# Reshaping a nanobody against a DUF2199 domain-containing protein

A loop glutamine stood out in the binding site on this target, a DUF2199 domain-containing protein from Bacteroidota. The starting nanobody's CDR1, CDR2 and CDR3 loops converged on it, and also reached nearby strands and a helix bearing aromatic and acidic side chains.

Target sequence: MNALTTFTCQSCGKEHYEWPALAFPCPSSYAELSEEEKQYGQTELNEDFCVIDRPDQTDFFIRVTLTQKVIGNCNGLDYGVWVSLSETSFLDYSENFNNENHEVVYFGWLSNFLPDYEFSGSIPMNVETRKGDQRPDVIPHQDTSHPFVQDYFSGIPLKEAECRIAALFA

Starting nanobody sequence: QLQLVESGGGLVQAGGSMRLSCAASRNIRTMEVGWHRQAPGKQRELVAKILYPFTNYADSVKGRFTISRDNTKNTVYLQMNSLKVEDTAVYYCAAKELRSTDYYWGQGTQVTVSS

This is the structural model for those sequences.
Amino acid sequence: MNALTTFTCQSCGKEHYEWPALAFPCPSSYAELSEEEKQYGQTELNEDFCVIDRPDQTDFFIRVTLTQKVIGNCNGLDYGVWVSLSETSFLDYSENFNNENHEVVYFGWLSNFLPDYEFSGSIPMNVETRKGDQRPDVIPHQDTSHPFVQDYFSGIPLKEAECRIAALFA
Amino acid sequence: QLQLVESGGGLVQAGGSMRLSCAASRNIRTMEVGWHRQAPGKQRELVAKILYPFTNYADSVKGRFTISRDNTKNTVYLQMNSLKVEDTAVYYCAAKELRSTDYYWGQGTQVTVSS
Repeated sequence: MNALTTFTCQSCGKEHYEWPALAFPCPSSYAELSEEEKQYGQTELNEDFCVIDRPDQTDFFIRVTLTQKVIGNCNGLDYGVWVSLSETSFLDYSENFNNENHEVVYFGWLSNFLPDYEFSGSIPMNVETRKGDQRPDVIPHQDTSHPFVQDYFSGIPLKEAECRIAALFA
Repeated sequence: QLQLVESGGGLVQAGGSMRLSCAASRNIRTMEVGWHRQAPGKQRELVAKILYPFTNYADSVKGRFTISRDNTKNTVYLQMNSLKVEDTAVYYCAAKELRSTDYYWGQGTQVTVSS
């Protein structure tokens, strides 16, 4: 188990953990593609964008930040995840990628499976762009009764956050 | 139907620069658009392509050529710097829709690089 570092929080003056980021390199549906499927049509992946092209459908994804609140810690646990967007939203986002003043809210679907939960379907998300060069933040819709959504709004215990981080280094 | 019209080709000295333009007859926002070239006696080869926000380049042109797009003009550009004699070819604009493997092709524009 790697030791987590602490710091004195500027907001509250207490010692808090400094969490490493928990990043997914691509959407789950991209990871599931064969090499042949990754070469089909206009399928492409980079650090911030993914397109999965098929003869009958094209799916669009962007890289975003999901912040899990941790009870007793001002810093949340950040996940680098992917969300699917409509074609219209994807084009709007990508064409404004370098526009520091582009502040909009898109609708998207969580496109990674967080290992701490079981998922039977996609989680709807509000996708909020940020000023500057920051990736968008995501907020799950509160009317979804999934343990992940409940934890997002209620926060997770500090011990739970420590366990999630320890699992990265197992 | 999509029509592609290339322009900007001509004669240039080695080490020089040139910009090619590909004007499309309709909106190309969701299309892969690229430049291919064919030297005499050779097969047509991909030079650069753009499917916004992705760009790809042939190894032989990386660092020298830049593809870009102006959505307000439905136009794709190829900026060619540090030109070499071996860049001499007919340059074709090509476009492909999502979910398709078929290309629309322009008529081509000649680029000749002299020593």

That glutamine was target Q42. Each variant below was made from the best design so far and compared with it. All structures and outcomes came from computation, not from experiment.

## T30Y and K96L

The T30Y/K96L variant was predicted to lose much of its affinity. Binder T30 in CDR1 had rested against target E87 and L91, and binder K96 in CDR3 had made a backbone hydrogen bond to target Q42. The variant could not be placed reliably on the target, and neither substitution could be blamed alone. Both were dropped.

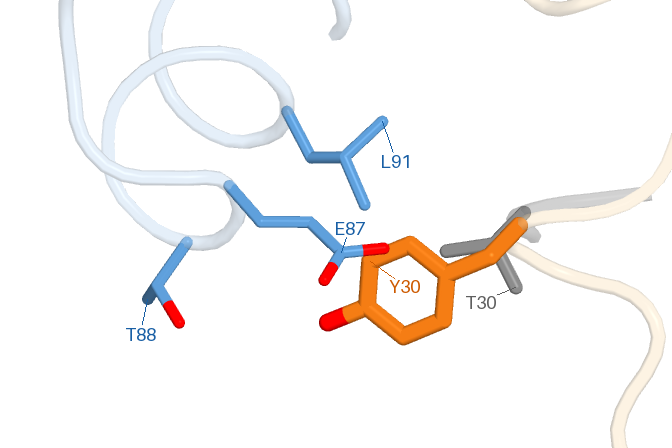
T30Y near target E87, T88 and L91, with the old side chain in gray, the new one in orange and target residues in blue. Each close-up shows one of several predicted models, with close polar atoms joined by dashes; only those that persist from model to model count as bonds in the text.

## F54N and N56K

Grafting F54N and N56K onto the starting design greatly loosened its predicted grip. In CDR2, binder F54 had nestled among target E44, L45, N46, F49, C50 and V51, while binder N56 only grazed target E44. No dependable binding arrangement emerged, probably because a small polar asparagine could not replace a ring in this partly hydrophobic patch.

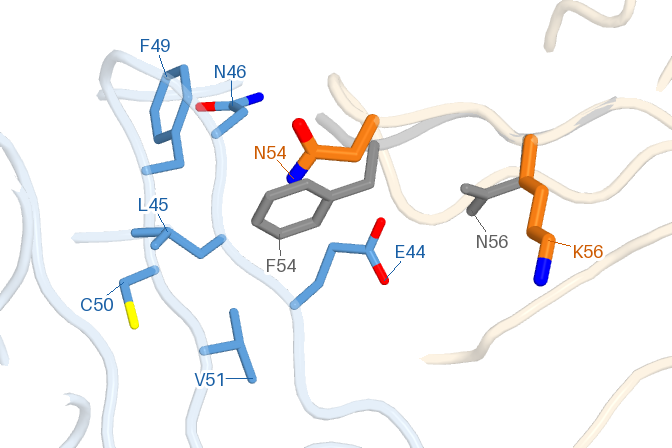
F54N and N56K overlaid on the earlier design's pose, near target E44, L45, F49 and V51.

## Y52T and P53Y

The binder bearing Y52T and P53Y was expected to stick less well than the starting design. Binder P53 in CDR2 had fitted against target F49, F90 and S94, and tyrosine kept only the serine contact. Binder T52 met target F90 more closely than its predecessor had, apparently without making up the difference.

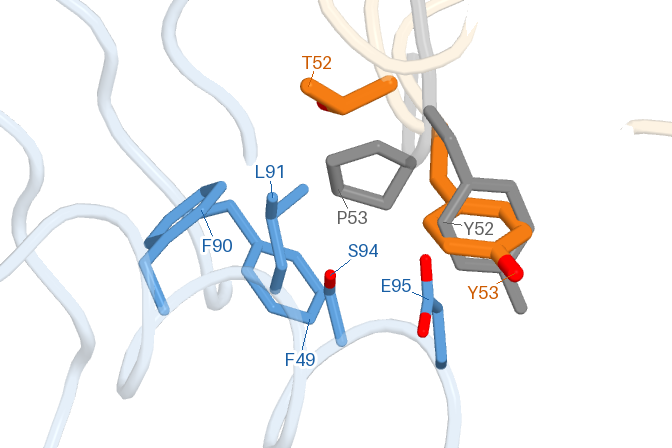
P53Y and Y52T beside target F49, F90 and S94.

## K96R

The K96R variant gained predicted affinity and became the best design so far. The CDR3 lysine had bonded to target Q42 through its backbone. Arginine lay against that glutamine, hydrogen-bonded to it and formed a salt bridge with target D53. Its longer reach and broad charged tip plausibly outweighed the contacts that binder E32, L51 and E97 lost with target Q42.

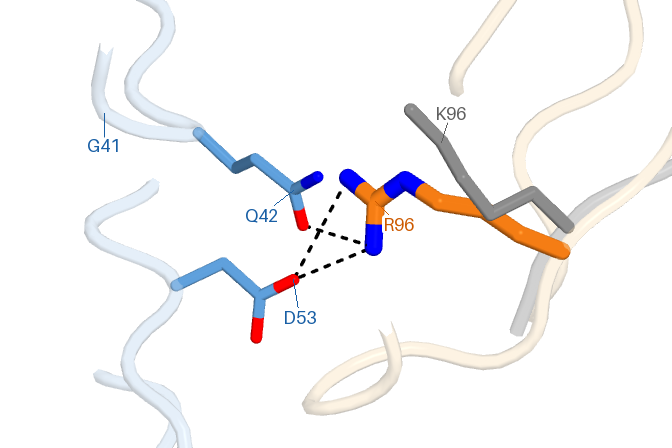
K96R with target G41, Q42 and D53.

## L98I

Adding L98I to the K96R design sharply weakened its modelled grip. Binder L98 in CDR3 had pressed against target D53 and F60, whereas isoleucine only skimmed the surface. Binder Y52 also lost its hold on target S94 and E95. Isoleucine branches closer to the backbone, so shape may have mattered more here than hydrophobicity.

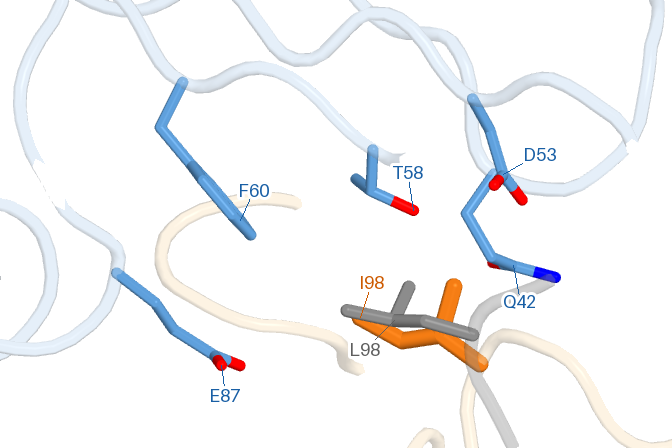
L98I among target Q42, D53, T58 and F60.

## T55I

The binder bearing T55I was predicted to stick about as well as the best design so far. Neither side chain at this CDR2 position made lasting contact with the target, which probably explained the indifference. The substitution was not kept.

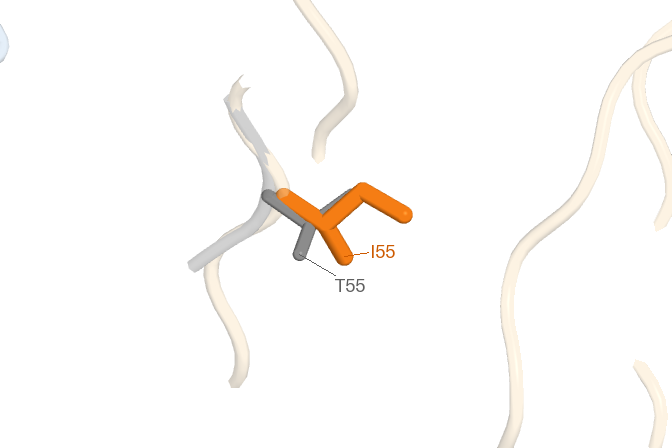
T55I, with no target residue near enough to be drawn.

## Y52F and S100M

The Y52F/S100M variant gained computed affinity, and both substitutions were carried forward. Binder Y52 had leaned on target S94 and E95 and hydrogen-bonded to the serine's backbone, while phenylalanine only brushed target F90 and S94. Binder M100 in CDR3 found no steady partner, though binder T30 gained contact with target L91. These contacts did not explain the improvement.

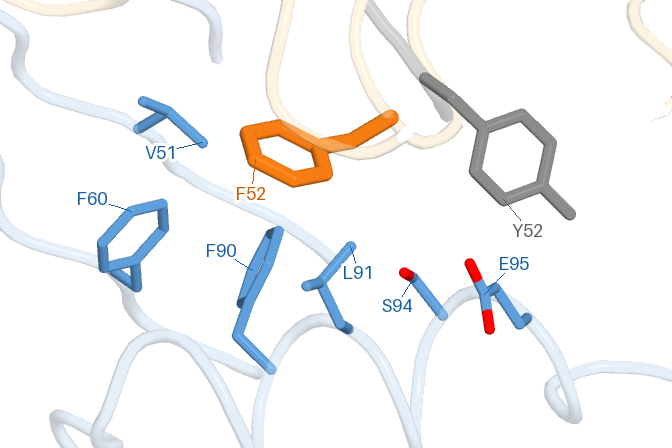
Y52F near target F90, S94 and E95.

## M31L and L51F

Grafting M31L and L51F onto the best design so far improved its predicted grip, and both were retained. Binder position 31 in CDR1 had no steady target contact before or after. In CDR2, binder L51 had grazed target E44, whereas the larger ring reached target Q42 and V51. Binder R96 traded its salt bridge for a hydrogen bond to the backbone of target G41. The ring may have filled space better, but the substitutions were not tested separately.

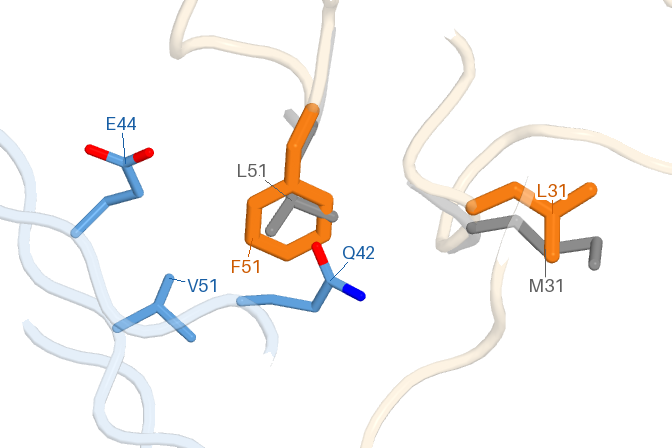
L51F and M31L, with target Q42, E44 and V51.

## F52R and L98F

The F52R/L98F variant suffered a large loss of predicted affinity. Binder F52, which by now lay against target S94 and E95, gave way to an arginine that contacted target F60 and L91 and paired with target E87. At binder position 98, phenylalanine kept the contact with target T58 but lost target Q42. New salt bridges apparently could not offset the disturbed packing.

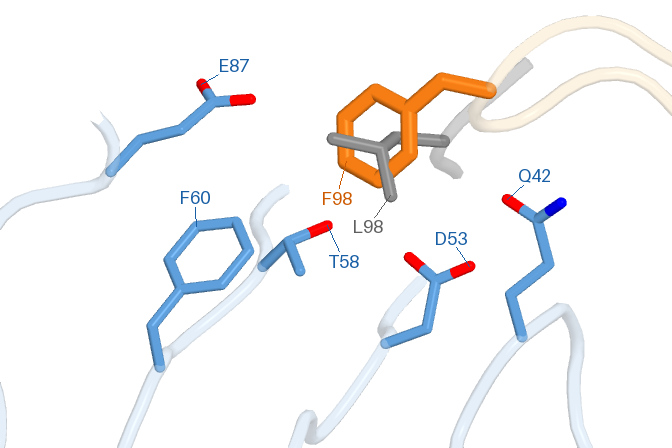
L98F among target Q42, D53, T58 and F60.

## R99L

The binder bearing R99L was expected to stick far worse than the best design so far. Binder R99 in CDR3 had stretched along target R54, P55, D56 and Q57, with a hydrogen bond to target T58 and backbone bonds to target Y40 and D53. With leucine, the binder's placement became uncertain, suggesting that this polar stretch needed arginine's length and bonding ability.

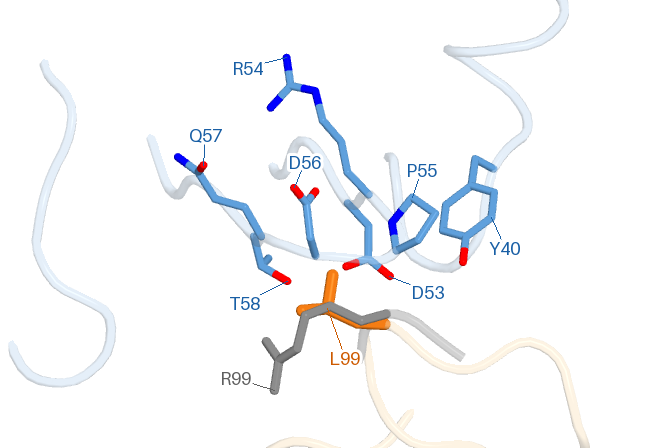
R99L overlaid on the earlier design's pose, beside target Y40 and D53 through T58.

## F51L and R96K

Restoring two starting residues through F51L and R96K loosened the modelled grip. Binder L51 still met target Q42 but no longer reached target V51. Binder K96 lost the hydrogen bond to target G41 and made only glancing contact with that loop. This agreed with the earlier preference for arginine, although either substitution could have contributed.

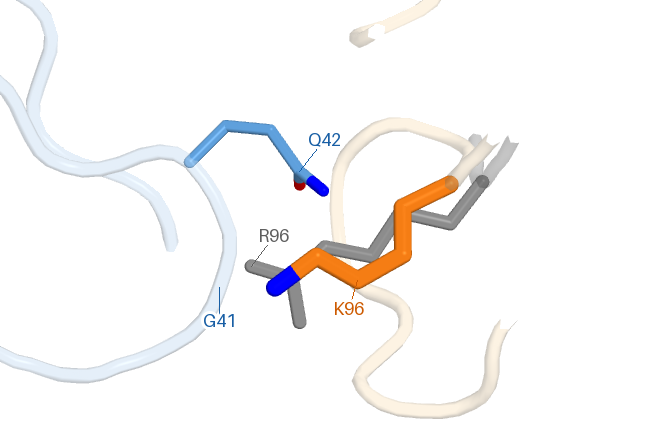
R96K beside target G41 and Q42.

## F54W

The F54W variant lost a great deal of predicted affinity. Tryptophan kept most of the phenylalanine's partners, apart from target N46, but neighboring binder P53 came away from target F90 and S94. The bulkier ring may have wedged CDR2 out of position, so being aromatic was seemingly not enough.

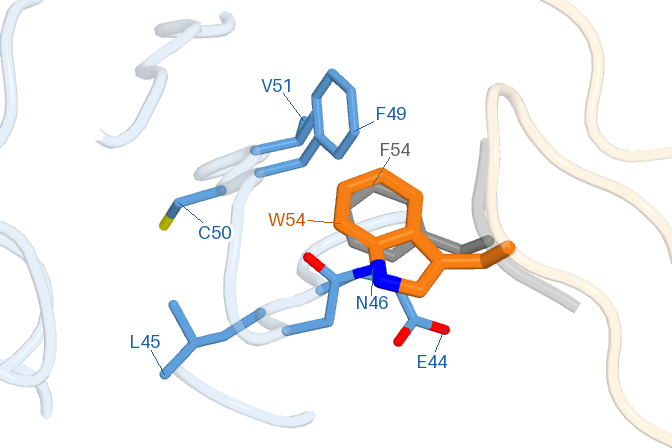
F54W among target E44, L45, N46, F49, C50 and V51.

## F51N and F54N

The binder bearing F51N and F54N was predicted to stick much worse than the best design so far. Between them, the two CDR2 rings had covered a surface that included target Q42, L45, F49 and V51. With asparagines, no trustworthy complex could be modelled. As with the earlier variant containing F54N, lost hydrophobic packing was a likely cause.

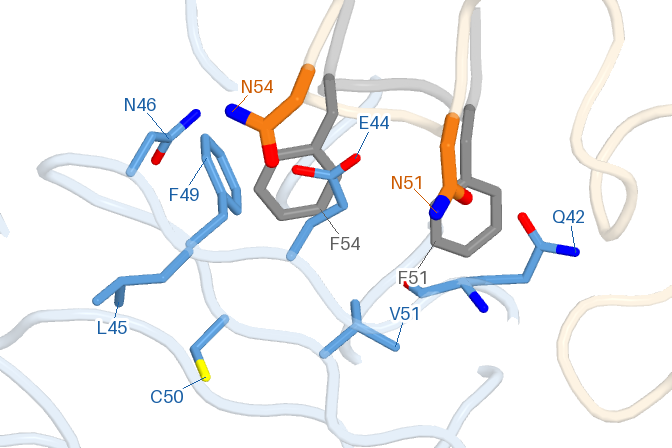
F54N and F51N overlaid on the earlier design's pose, near target Q42, L45, F49 and V51.

## F52Y and P53L

Grafting F52Y and P53L onto the best design so far weakened its computed grip. Binder residue 52 moved from target S94 and E95 to target F60, F90 and L91, and binder residue 53 exchanged target F90 for F97. The salt bridge from binder framework residue R69 to target E95 also vanished, hinting at a poorer fit along the helix.

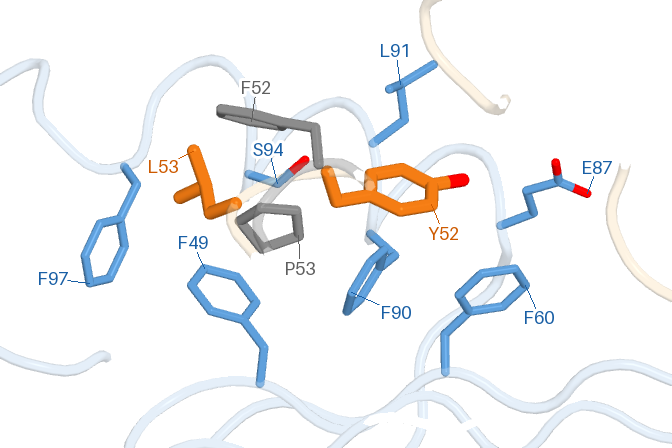
P53L and F52Y with target F49, F60, F90, S94 and F97.

## F51L and M100R

The F51L/M100R variant roughly kept its predicted affinity and was not adopted. Binder L51 let go of target Q42 and V51, and binder residue 100 remained on the fringe. Meanwhile, binder R96 regained its salt bridge to target D53, and binder L98 settled against target D53 and F60. These CDR3 contacts may have compensated for the missing ring.

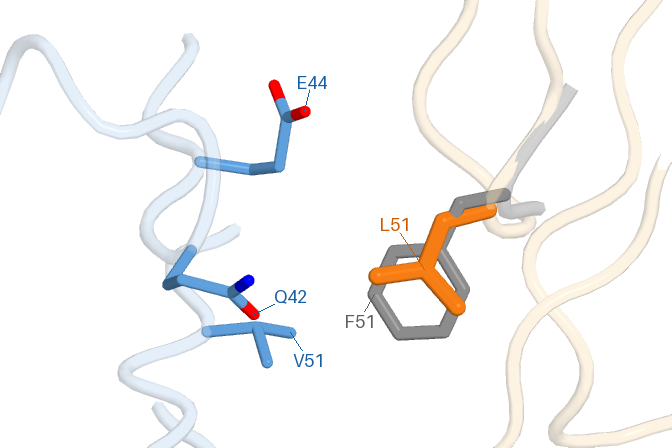
F51L near target Q42, E44 and V51.

## F51L and N56D

The binder bearing F51L and N56D was expected to stick worse than the best design so far. Leucine behaved much as in the preceding variant, but binder residue 56 also lost its hydrogen bond to target E44. The comparison pointed toward N56D, plausibly because aspartate and glutamate repel each other, though it was never tested alone.

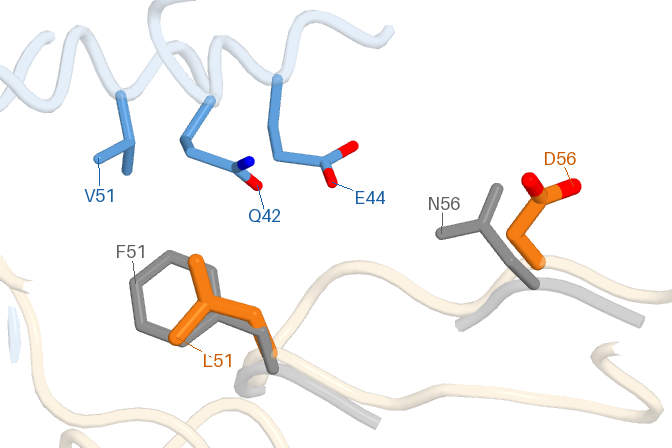
F51L and N56D with target Q42, E44 and V51.

## P53W

Introducing P53W left the predicted grip about unchanged, so proline stayed. Tryptophan lost target F90 but reached target F97 and N98, and formed hydrogen bonds with target N46 and S94. Those gains may have been cancelled as binder F52 left target S94 and E95 and binder R69 lost its salt bridge.

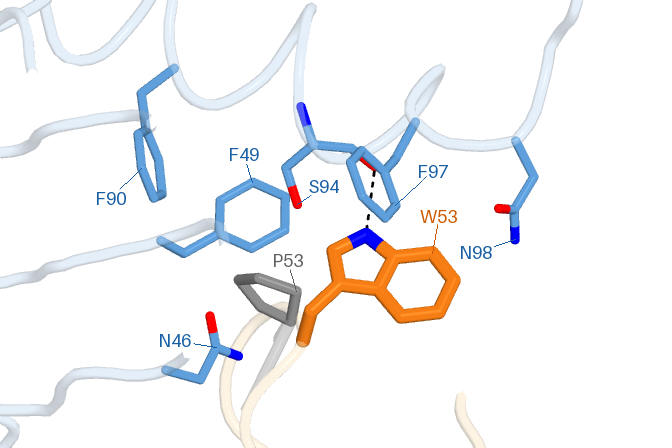
P53W among target N46, F49, S94, F97 and N98.

## F52R

The F52R variant lost predicted affinity. Arginine touched target E95 without forming a salt bridge and gave up target S94, while binder R69 lost its own bridge to target E95. A positive charge near the acidic helix was apparently no replacement for the ring.

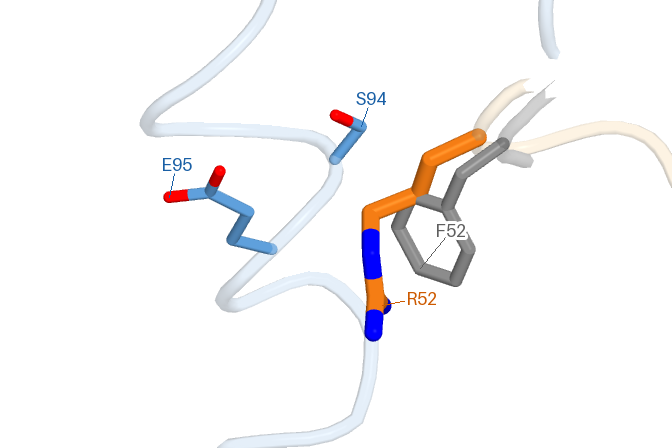
F52R beside target S94 and E95.

## The resulting design

The best design overall combined M31L, L51F, Y52F, K96R and S100M. It was predicted to bind far better than the starting nanobody, and its interface was modelled with confidence.

Final nanobody sequence: QLQLVESGGGLVQAGGSMRLSCAASRNIRTLEVGWHRQAPGKQRELVAKIFFPFTNYADSVKGRFTISRDNTKNTVYLQMNSLKVEDTAVYYCAARELRMTDYYWGQGTQVTVSS

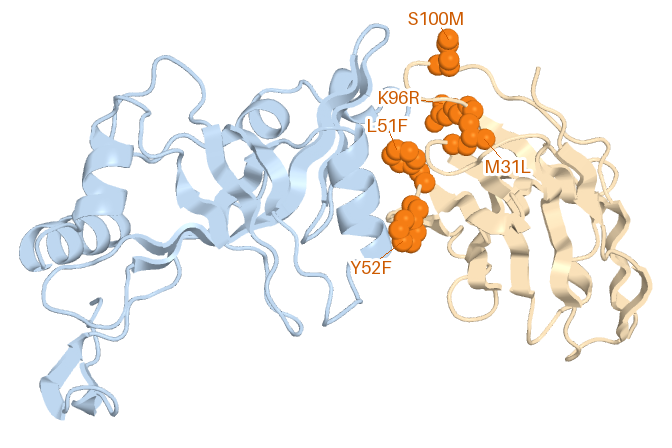
The whole final complex, with the target in pale blue, the binder in pale orange and side chains that differ from the start as orange spheres.

## What this target wants from a binder

The predictions favored an interface carried by binder F54, R96, L98 and R99. Phenylalanine suited the patch around target L45, F49 and V51. Arginine at binder position 96 engaged the target Q42 loop, leucine at 98 fitted beside it, and arginine at 99 followed the target from D53 to T58.

In supporting roles, the predictions leaned toward phenylalanines at binder positions 51 and 52, although each arrived with a second substitution, and toward a neutral hydrogen-bonding residue at 56, facing target E44. Binder position 53 accepted proline or tryptophan, while variants with tyrosine or leucine there fared worse. Binder positions 55 and 100 appeared tolerant.

The predictions argued against small polar replacements for binder F54, leucine at 99, arginine at 52 and probably negative charge at 56. Even the conservative-looking F54W and L98I carried large predicted costs, so side-chain shape seemed to matter as much as chemical class.